User: The target is an M48 family peptidase from Clostridia.

Its sequence is: MDYTLRFSNRRTLALQIQKDGSLLVLAPFFTSRERIECFVEEKSLWIEKARKQMQKRRKYPEDPEEIRRLVVKAKELLPQRVAFYSEKMGLKPQRISITKAKTRFGSCSSKKTISFSCFLLLYPPEAVDYVVVHELAHLKYMNHQKEFYRLIEQLMPDYKKRRALLKE

The starting design, a 77-residue minibinder, is: QSYYNEDYEEYEPVLRLDEDGQLDVNNGVREDGTMYVFVVRVDEDDDIFEALMDADEVEVPEGMSYEEALEWVDSLQ

Computed backbone of the complex, before any changes:
């Protein structure tokens, strides 16, 4: 199996699947070639699974006109949903950003900008609202600790069902 | 008020496996230039896409390249 090898100040071996599907092996200094090759062979099923998982990502519209329509809708709809839940939660963002991100539905910066992909609007309204509440909760809890989910569950007892809609 | 960030960039996600399990590292650059990474750890056989919804966002120190950020994430463990 072909791979690129990188030695570094690590304690353990690691595998990384690059964006083009190539395999990178991250190895502690002085790890023998035999150890590395044994590790790669041992993990061959994971390597194949990981490559397939990276290929399964949902494909979104590429037509610029369709993207523009989604952006227009997102700029109108998402601030309304944010305002609705912001009041209920007592959490206000500094800014709302719309992007064309394909790998994330939303994010929250340390400067309290909450961001949403315009492609989020391709999902059911219940899933959209979950992402809105999720990013607003980050204004209080930066990490996904127990208190973060407790806050969401208070508002949305069914949040796990809503979250599952985003897997399609 | 909302705005469209038409200059938004994101790097493709990478998937790692180490002796502590699986790690997904996904990242992007916000309008203000801040780079962030997402780090999630699950057991080797778990569904990492299920875990990505719960990934913690880690803001990268200013001035790092993407490859420096990937190595820096390892030091957080």
């Amino acid at each position: 199996m072909d791979y690129t090898l990188r030695f570094s100040n690590r304690r353990t071996l690691a595998l990384q699947i690059q964006k083009d599907g190539s395999l990178l092996v991250l190895a502690p200094f002085f790890t023998s070639r035999e150890r590395i090759e044994c590790f790669v062979e041992e993990k061959s099923l994971w390597i194949e699974k990981a490559r397939k998982q990276m290929q399964k990502r949902r494909k979104y519209p590429e037509d610029p006109e369709e993207i523009r329509r989604l952006v227009v809708k997102a700029k109108e709809l998402l601030p309304q949903r944010v305002a609705f839940y912001s009041e209920k939660m007592g959490l206000k963002p500094q800014r709302i950003s719309i992007t064309k991100a394909k790998t994330r539905f939303g994010s929250c910066s340390s400067k309290k900008t909450i961001s949403f992909s315009c492609f989020l609007l391709l999902y059911p309204p219940e899933a959209v609202d979950y992402v809105v509440v999720h990013e607003l909760a980050h204004l209080k809890y930066m990490n996904h600790q127990k208190e973060f989910y407790r806050l969401i569950e208070q508002l949305m007892p069914d949040y796990k069902k809503r979250r599952a809609l985003l897997k399609e | 008020q909302s705005y469209y960030n038409e200059d938004y960039e994101e790097y493709e996600p990478v998937l790692r496996l180490d002796e502590d399990g699986q790690l997904d590292v996904n990242n992007g650059v916000r309008e203000d230039g801040t780079m962030y990474v997402f780090v999630v750890r699950v057991d080797e056989d778990d569904d990492i896409f299920e875990a990505l919804m719960d990934a913690d966002e880690v803001e990268v120190p200013e001035g790092m390249s993407y490859e420096e950020a990937l190595e820096w994430v390892d030091s957080l463990q």

What is the site like?

Reply: It is broad and rich in lysine and arginine, facing an acidic binder. A binder strand pairs with the backbone of target L15 and I17, the binder's N-terminal loop runs along target I96 to I98, and its first helix reaches target H144 and R163. All structures and outcomes here are computed predictions, not measurements.

User: With that design as the baseline, what does L17G do?

Reply: It is about level by the score, so the baseline stands. In the binder's second strand, L17 rests against target K43 and W46. Glycine gives up that packing but keeps the backbone hydrogen bond to target L15, suggesting that the side chain is dispensable.

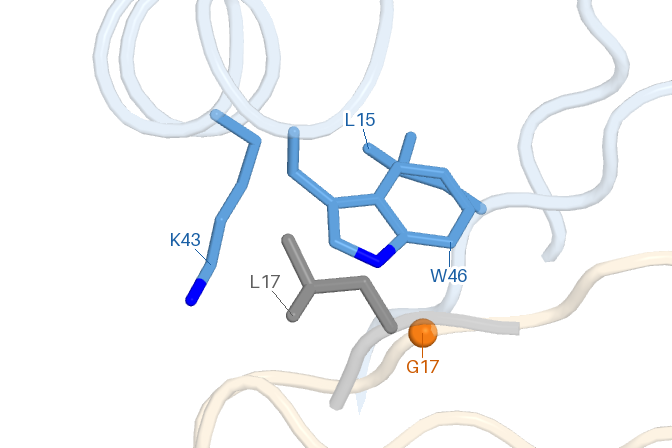
Binder L17G with target L15, K43 and W46, showing the old side chain in gray, the new in orange and target residues in blue. These views use one predicted model apiece and draw its polar contacts as dashes; the description keeps to bonds found in a majority of the models.

User: And its neighbour, R16A?

Reply: This mutant is inferior. Binder R16 hydrogen-bonds to target Q16 and leans on target L26; with alanine, the binder has no reliable placement. Those contacts seem to outweigh any repulsion from the nearby target R10.

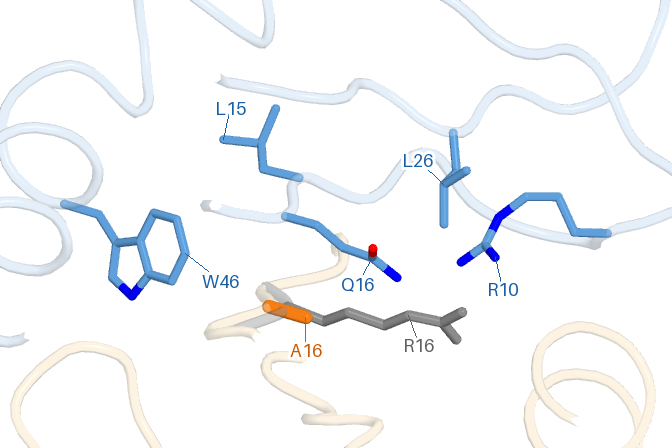
Binder R16A with target R10, L15, Q16, L26 and W46.

User: How does E57G fare?

Reply: By the score it is far inferior. Binder E57, in the fifth strand, only grazes target S107 and C108, yet the mutant complex is uncertain. The contacts don't explain this, though flexible glycine may destabilize the strand.

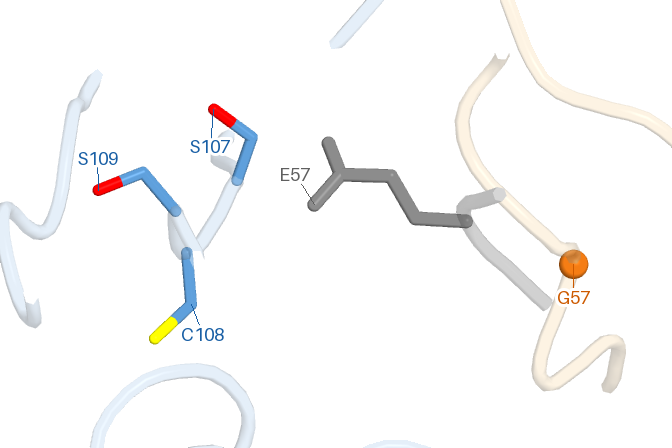
Binder E57G laid onto the earlier design's pose, beside target S107, C108 and S109.

User: What about D54V?

Reply: It comes out inferior. From the binder's first helix, D54 forms a salt bridge with target R163 and a hydrogen bond with target Y149, while its backbone bonds to target H144. Nonpolar valine can make neither side-chain interaction, which may be why no convincing arrangement emerges.

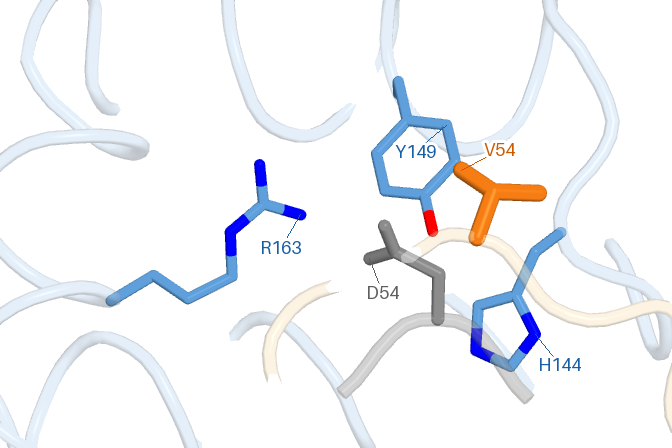
Binder D54V laid onto the earlier design's pose, with target H144, Y149 and R163.

User: What happens with I48S, in the same helix?

Reply: The mutant is far inferior to the baseline. Binder I48 lies against target Q53, and with serine the docking becomes doubtful. A small polar group probably fails to fill the space, and may also support the helix less well.

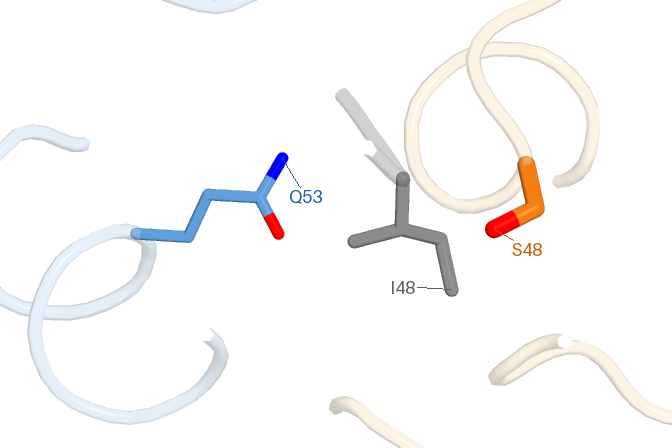
Binder I48S next to target Q53.

User: And the charge reversal E12R?

Reply: That is inferior by the score. Binder E12 sits in a loop touching target K19, and the mutant cannot be positioned with confidence. Repulsion between arginine and that lysine is a plausible cause.

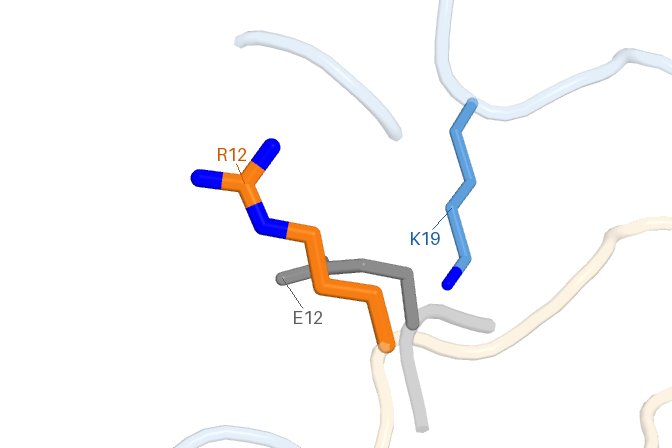
Binder E12R beside target K19.

User: What does E10Y give?

Reply: An inferior design. In the binder's first strand, E10 fits against target A101 and T103, hydrogen-bonding to T103 and the backbone of K102. With tyrosine the binding mode is unresolved, perhaps because a bulky ring cannot reproduce the carboxylate's bonds to this target loop.

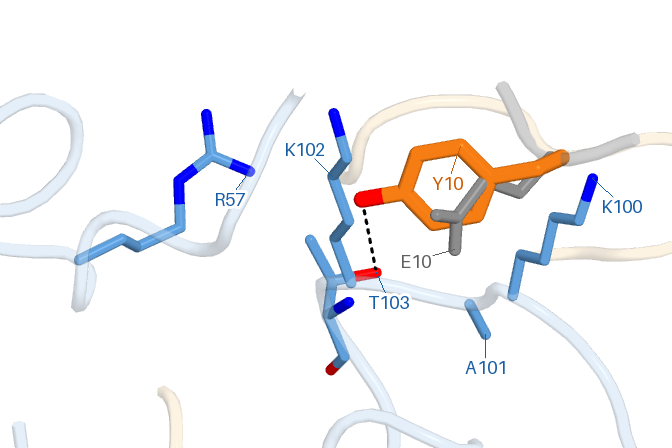
Binder E10Y with target R57 and K100 to T103.

User: How about Y3F?

Reply: The score is essentially unchanged, and the mutation is not kept. In the binder's N-terminal loop, either ring lies along target R95, I96 and S97, and the backbone bonds to target I96 and I98 persist. The hydroxyl appears to add little.

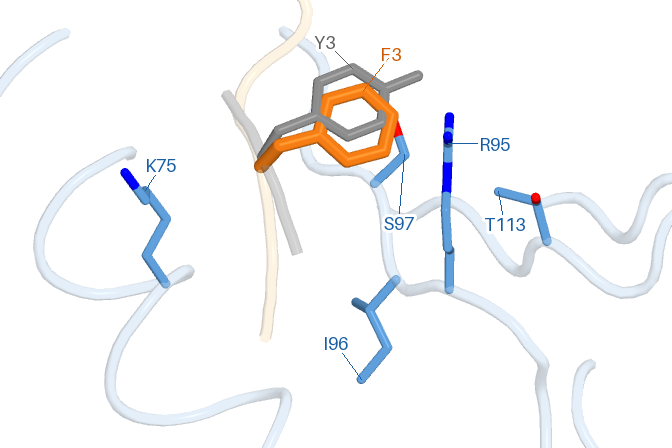
Binder Y3F with target K75, R95, I96, S97 and T113.

User: What is the effect of E31Q?

Reply: It is far superior by the score and becomes the baseline. Binder E31, in the third strand, has no consistent partner on the target. Glutamine hydrogen-bonds to target S107 and S115 and touches S109. A neutral amide can both donate and accept hydrogen bonds and is cheaper to bury than a carboxylate, which probably suits this serine-lined patch.

Elsewhere, binder S2 gains contact with target P79, and binder N5 now touches and hydrogen-bonds to target S97, while binder P13 parts from target R57.

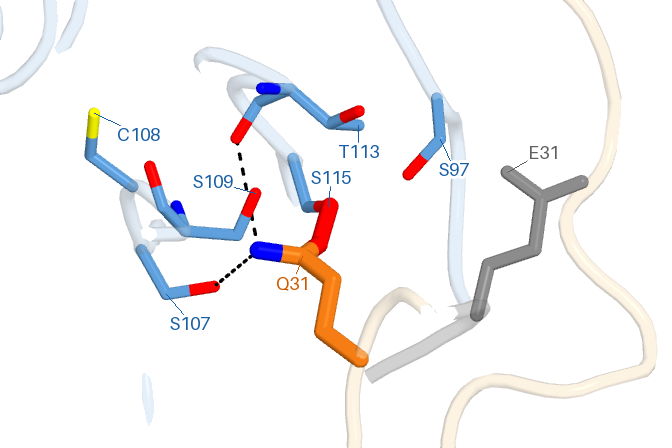
Binder E31Q, with the old binder laid onto the new pose, near target S97, S107, S109, T113 and S115.

User: On that baseline, what does F49D do?

Reply: It ranks far inferior. Binder F49, in the first helix, nestles against target M54 and R57, and aspartate leaves no dependable model of the complex. Methionine and the hydrocarbon stretch of arginine likely favor a large ring over a short charged group.

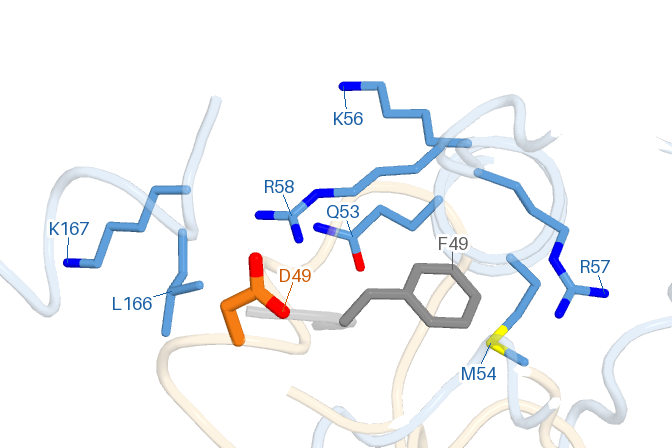
Binder F49D laid onto the earlier design's pose, with target residues including Q53, M54 and R57.

User: And D74E?

Reply: The score puts it inferior to the baseline. Either acid, in the binder's second helix, forms a salt bridge with target R10. However, packing is lost between binder N5 and target S97, binder Y8 and target S115, and binder I48 and target M54. The longer side chain may preserve its bridge by shifting the binder.

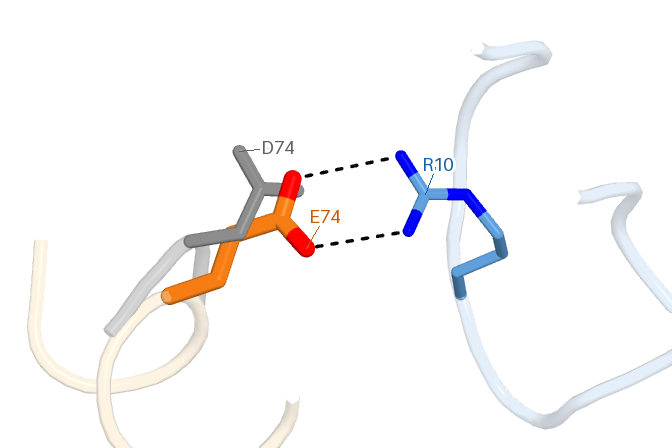
Binder D74E facing target R10.

User: Where does N5D land?

Reply: It is superior, so the baseline now carries E31Q+N5D. At this binder loop position, aspartate keeps the backbone bond to target I98 and the packing against target S97, but loses the hydrogen bond to S97. Binder I48 also loses touch with target M54. These contacts don't account for the gain; one possibility is that added negative charge suits a target segment bearing R95, K100 and K102.

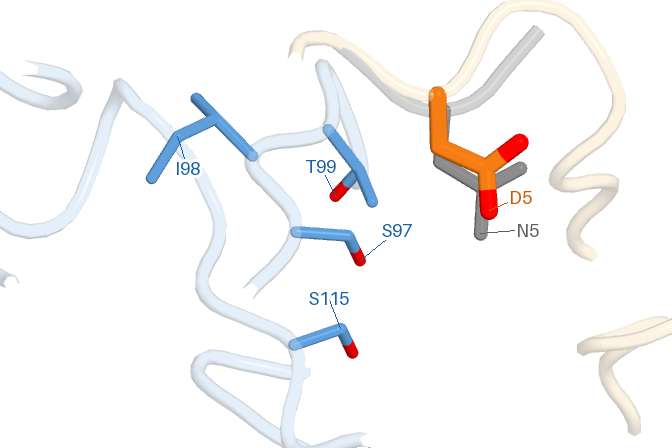
Binder N5D with target S97, I98, T99 and S115.

User: What comes of D32E?

Reply: This one is inferior by the score. In a binder loop, both acids form a salt bridge with target R95 and hydrogen bonds with target S109 and T113, but the packing moves from target K111 to T113. Binder N27 leaves target R104, while binder L15 meets target M54. The shorter aspartate may fit this polar network with less strain.

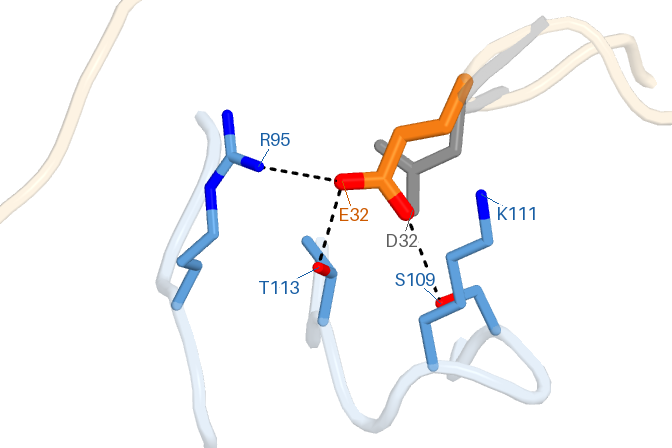
Binder D32E among target R95, S109, K111 and T113.

User: How does F38L compare?

Reply: It is far inferior. Binder F38, in the fourth strand, lies against target R104, as does leucine. Binder Y4, Y8 and L15 gain contacts with target I98, A101 and M54, respectively, but binder Q31 loses its packing with target S109 and its bond to the backbone of target T113. A flat aromatic face may suit the arginine better and help hold Q31 in place.

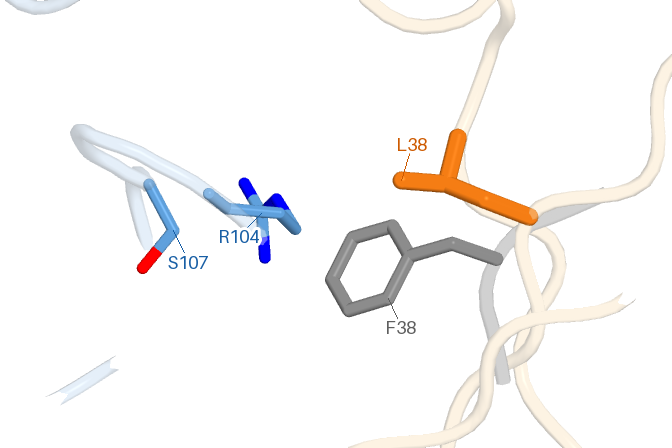
Binder F38L with target R104 and S107.

User: What about S2W?

Reply: By the score, the mutant is far inferior. Near the binder's N-terminus, S2 hydrogen-bonds to the backbone of target K75 and touches target I96. Tryptophan keeps only the I96 contact. Binder Y4 gains target I98, but binder D32 separates from target K111, and binder E71 loses its salt bridge to target R10. The missing hydroxyl and added bulk could both contribute.

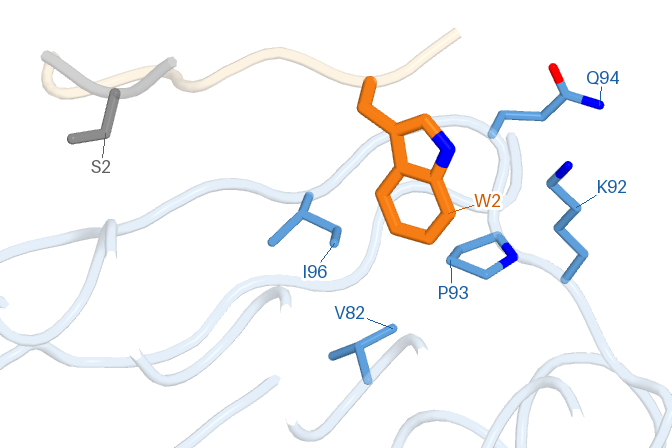
Binder S2W, with the old binder laid onto the new pose, near target V82, K92, P93, Q94 and I96.

User: And E50D?

Reply: It scores as far inferior. Binder E50, in the first helix, rests against target K167. Aspartate keeps that contact and adds a salt bridge to it, while binder Y4 gains a hydrogen bond to target K100 and binder L15 reaches target M54. The contacts leave the drop unexplained, although aspartate generally favors helices less than glutamate does.

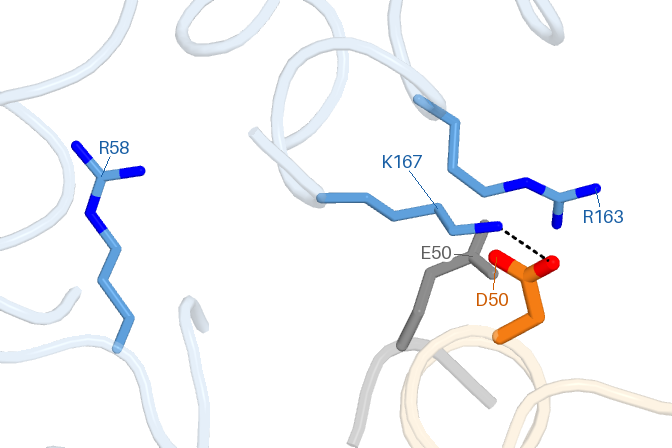
Binder E50D with target R58, R163 and K167.

User: Which design is best overall?

Reply: E31Q+N5D, which is far superior to the start by the score and has a confidently predicted interface.

Its sequence is: QSYYDEDYEEYEPVLRLDEDGQLDVNNGVRQDGTMYVFVVRVDEDDDIFEALMDADEVEVPEGMSYEEALEWVDSLQ

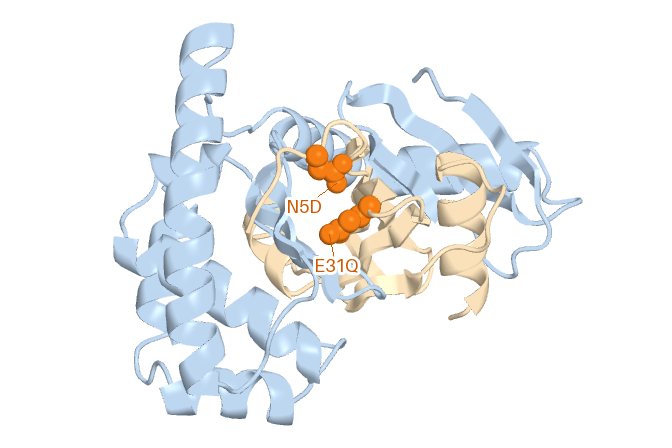
The final complex, with the target pale blue, the binder pale orange and the side chains of E31Q+N5D as orange spheres.

User: What does this target want from a binder?

Reply: The predictions favor a binder that pairs its backbone with the target's strands, through binder positions 3 and 5 at target I96 and I98, and binder positions 15 and 17 at target I17 and L15. There is some latitude here, since the binder tolerates phenylalanine at 3 and glycine at 17.

The largest predicted gain comes from a neutral amide at binder position 31, facing target S107 and S115. Acids are favored at binder positions 5, 10, 12 and 54, near basic or hydrogen-bonding parts of the target. Their length matters elsewhere, with aspartate preferred at 32 and 74 and glutamate at 50, so a salt bridge alone is a poor guide.

The models also favor hydrophobic bulk at binder I48 and F49 against the target helix around Q53 and M54, an aromatic ring at binder 38 against target R104, arginine at binder 16 toward target Q16, and a small serine at binder 2. In the binder, they disfavor glycine at 57, positive charge at 12, large rings at 2 or 10, valine at 54, and small polar replacements at 48 or 49.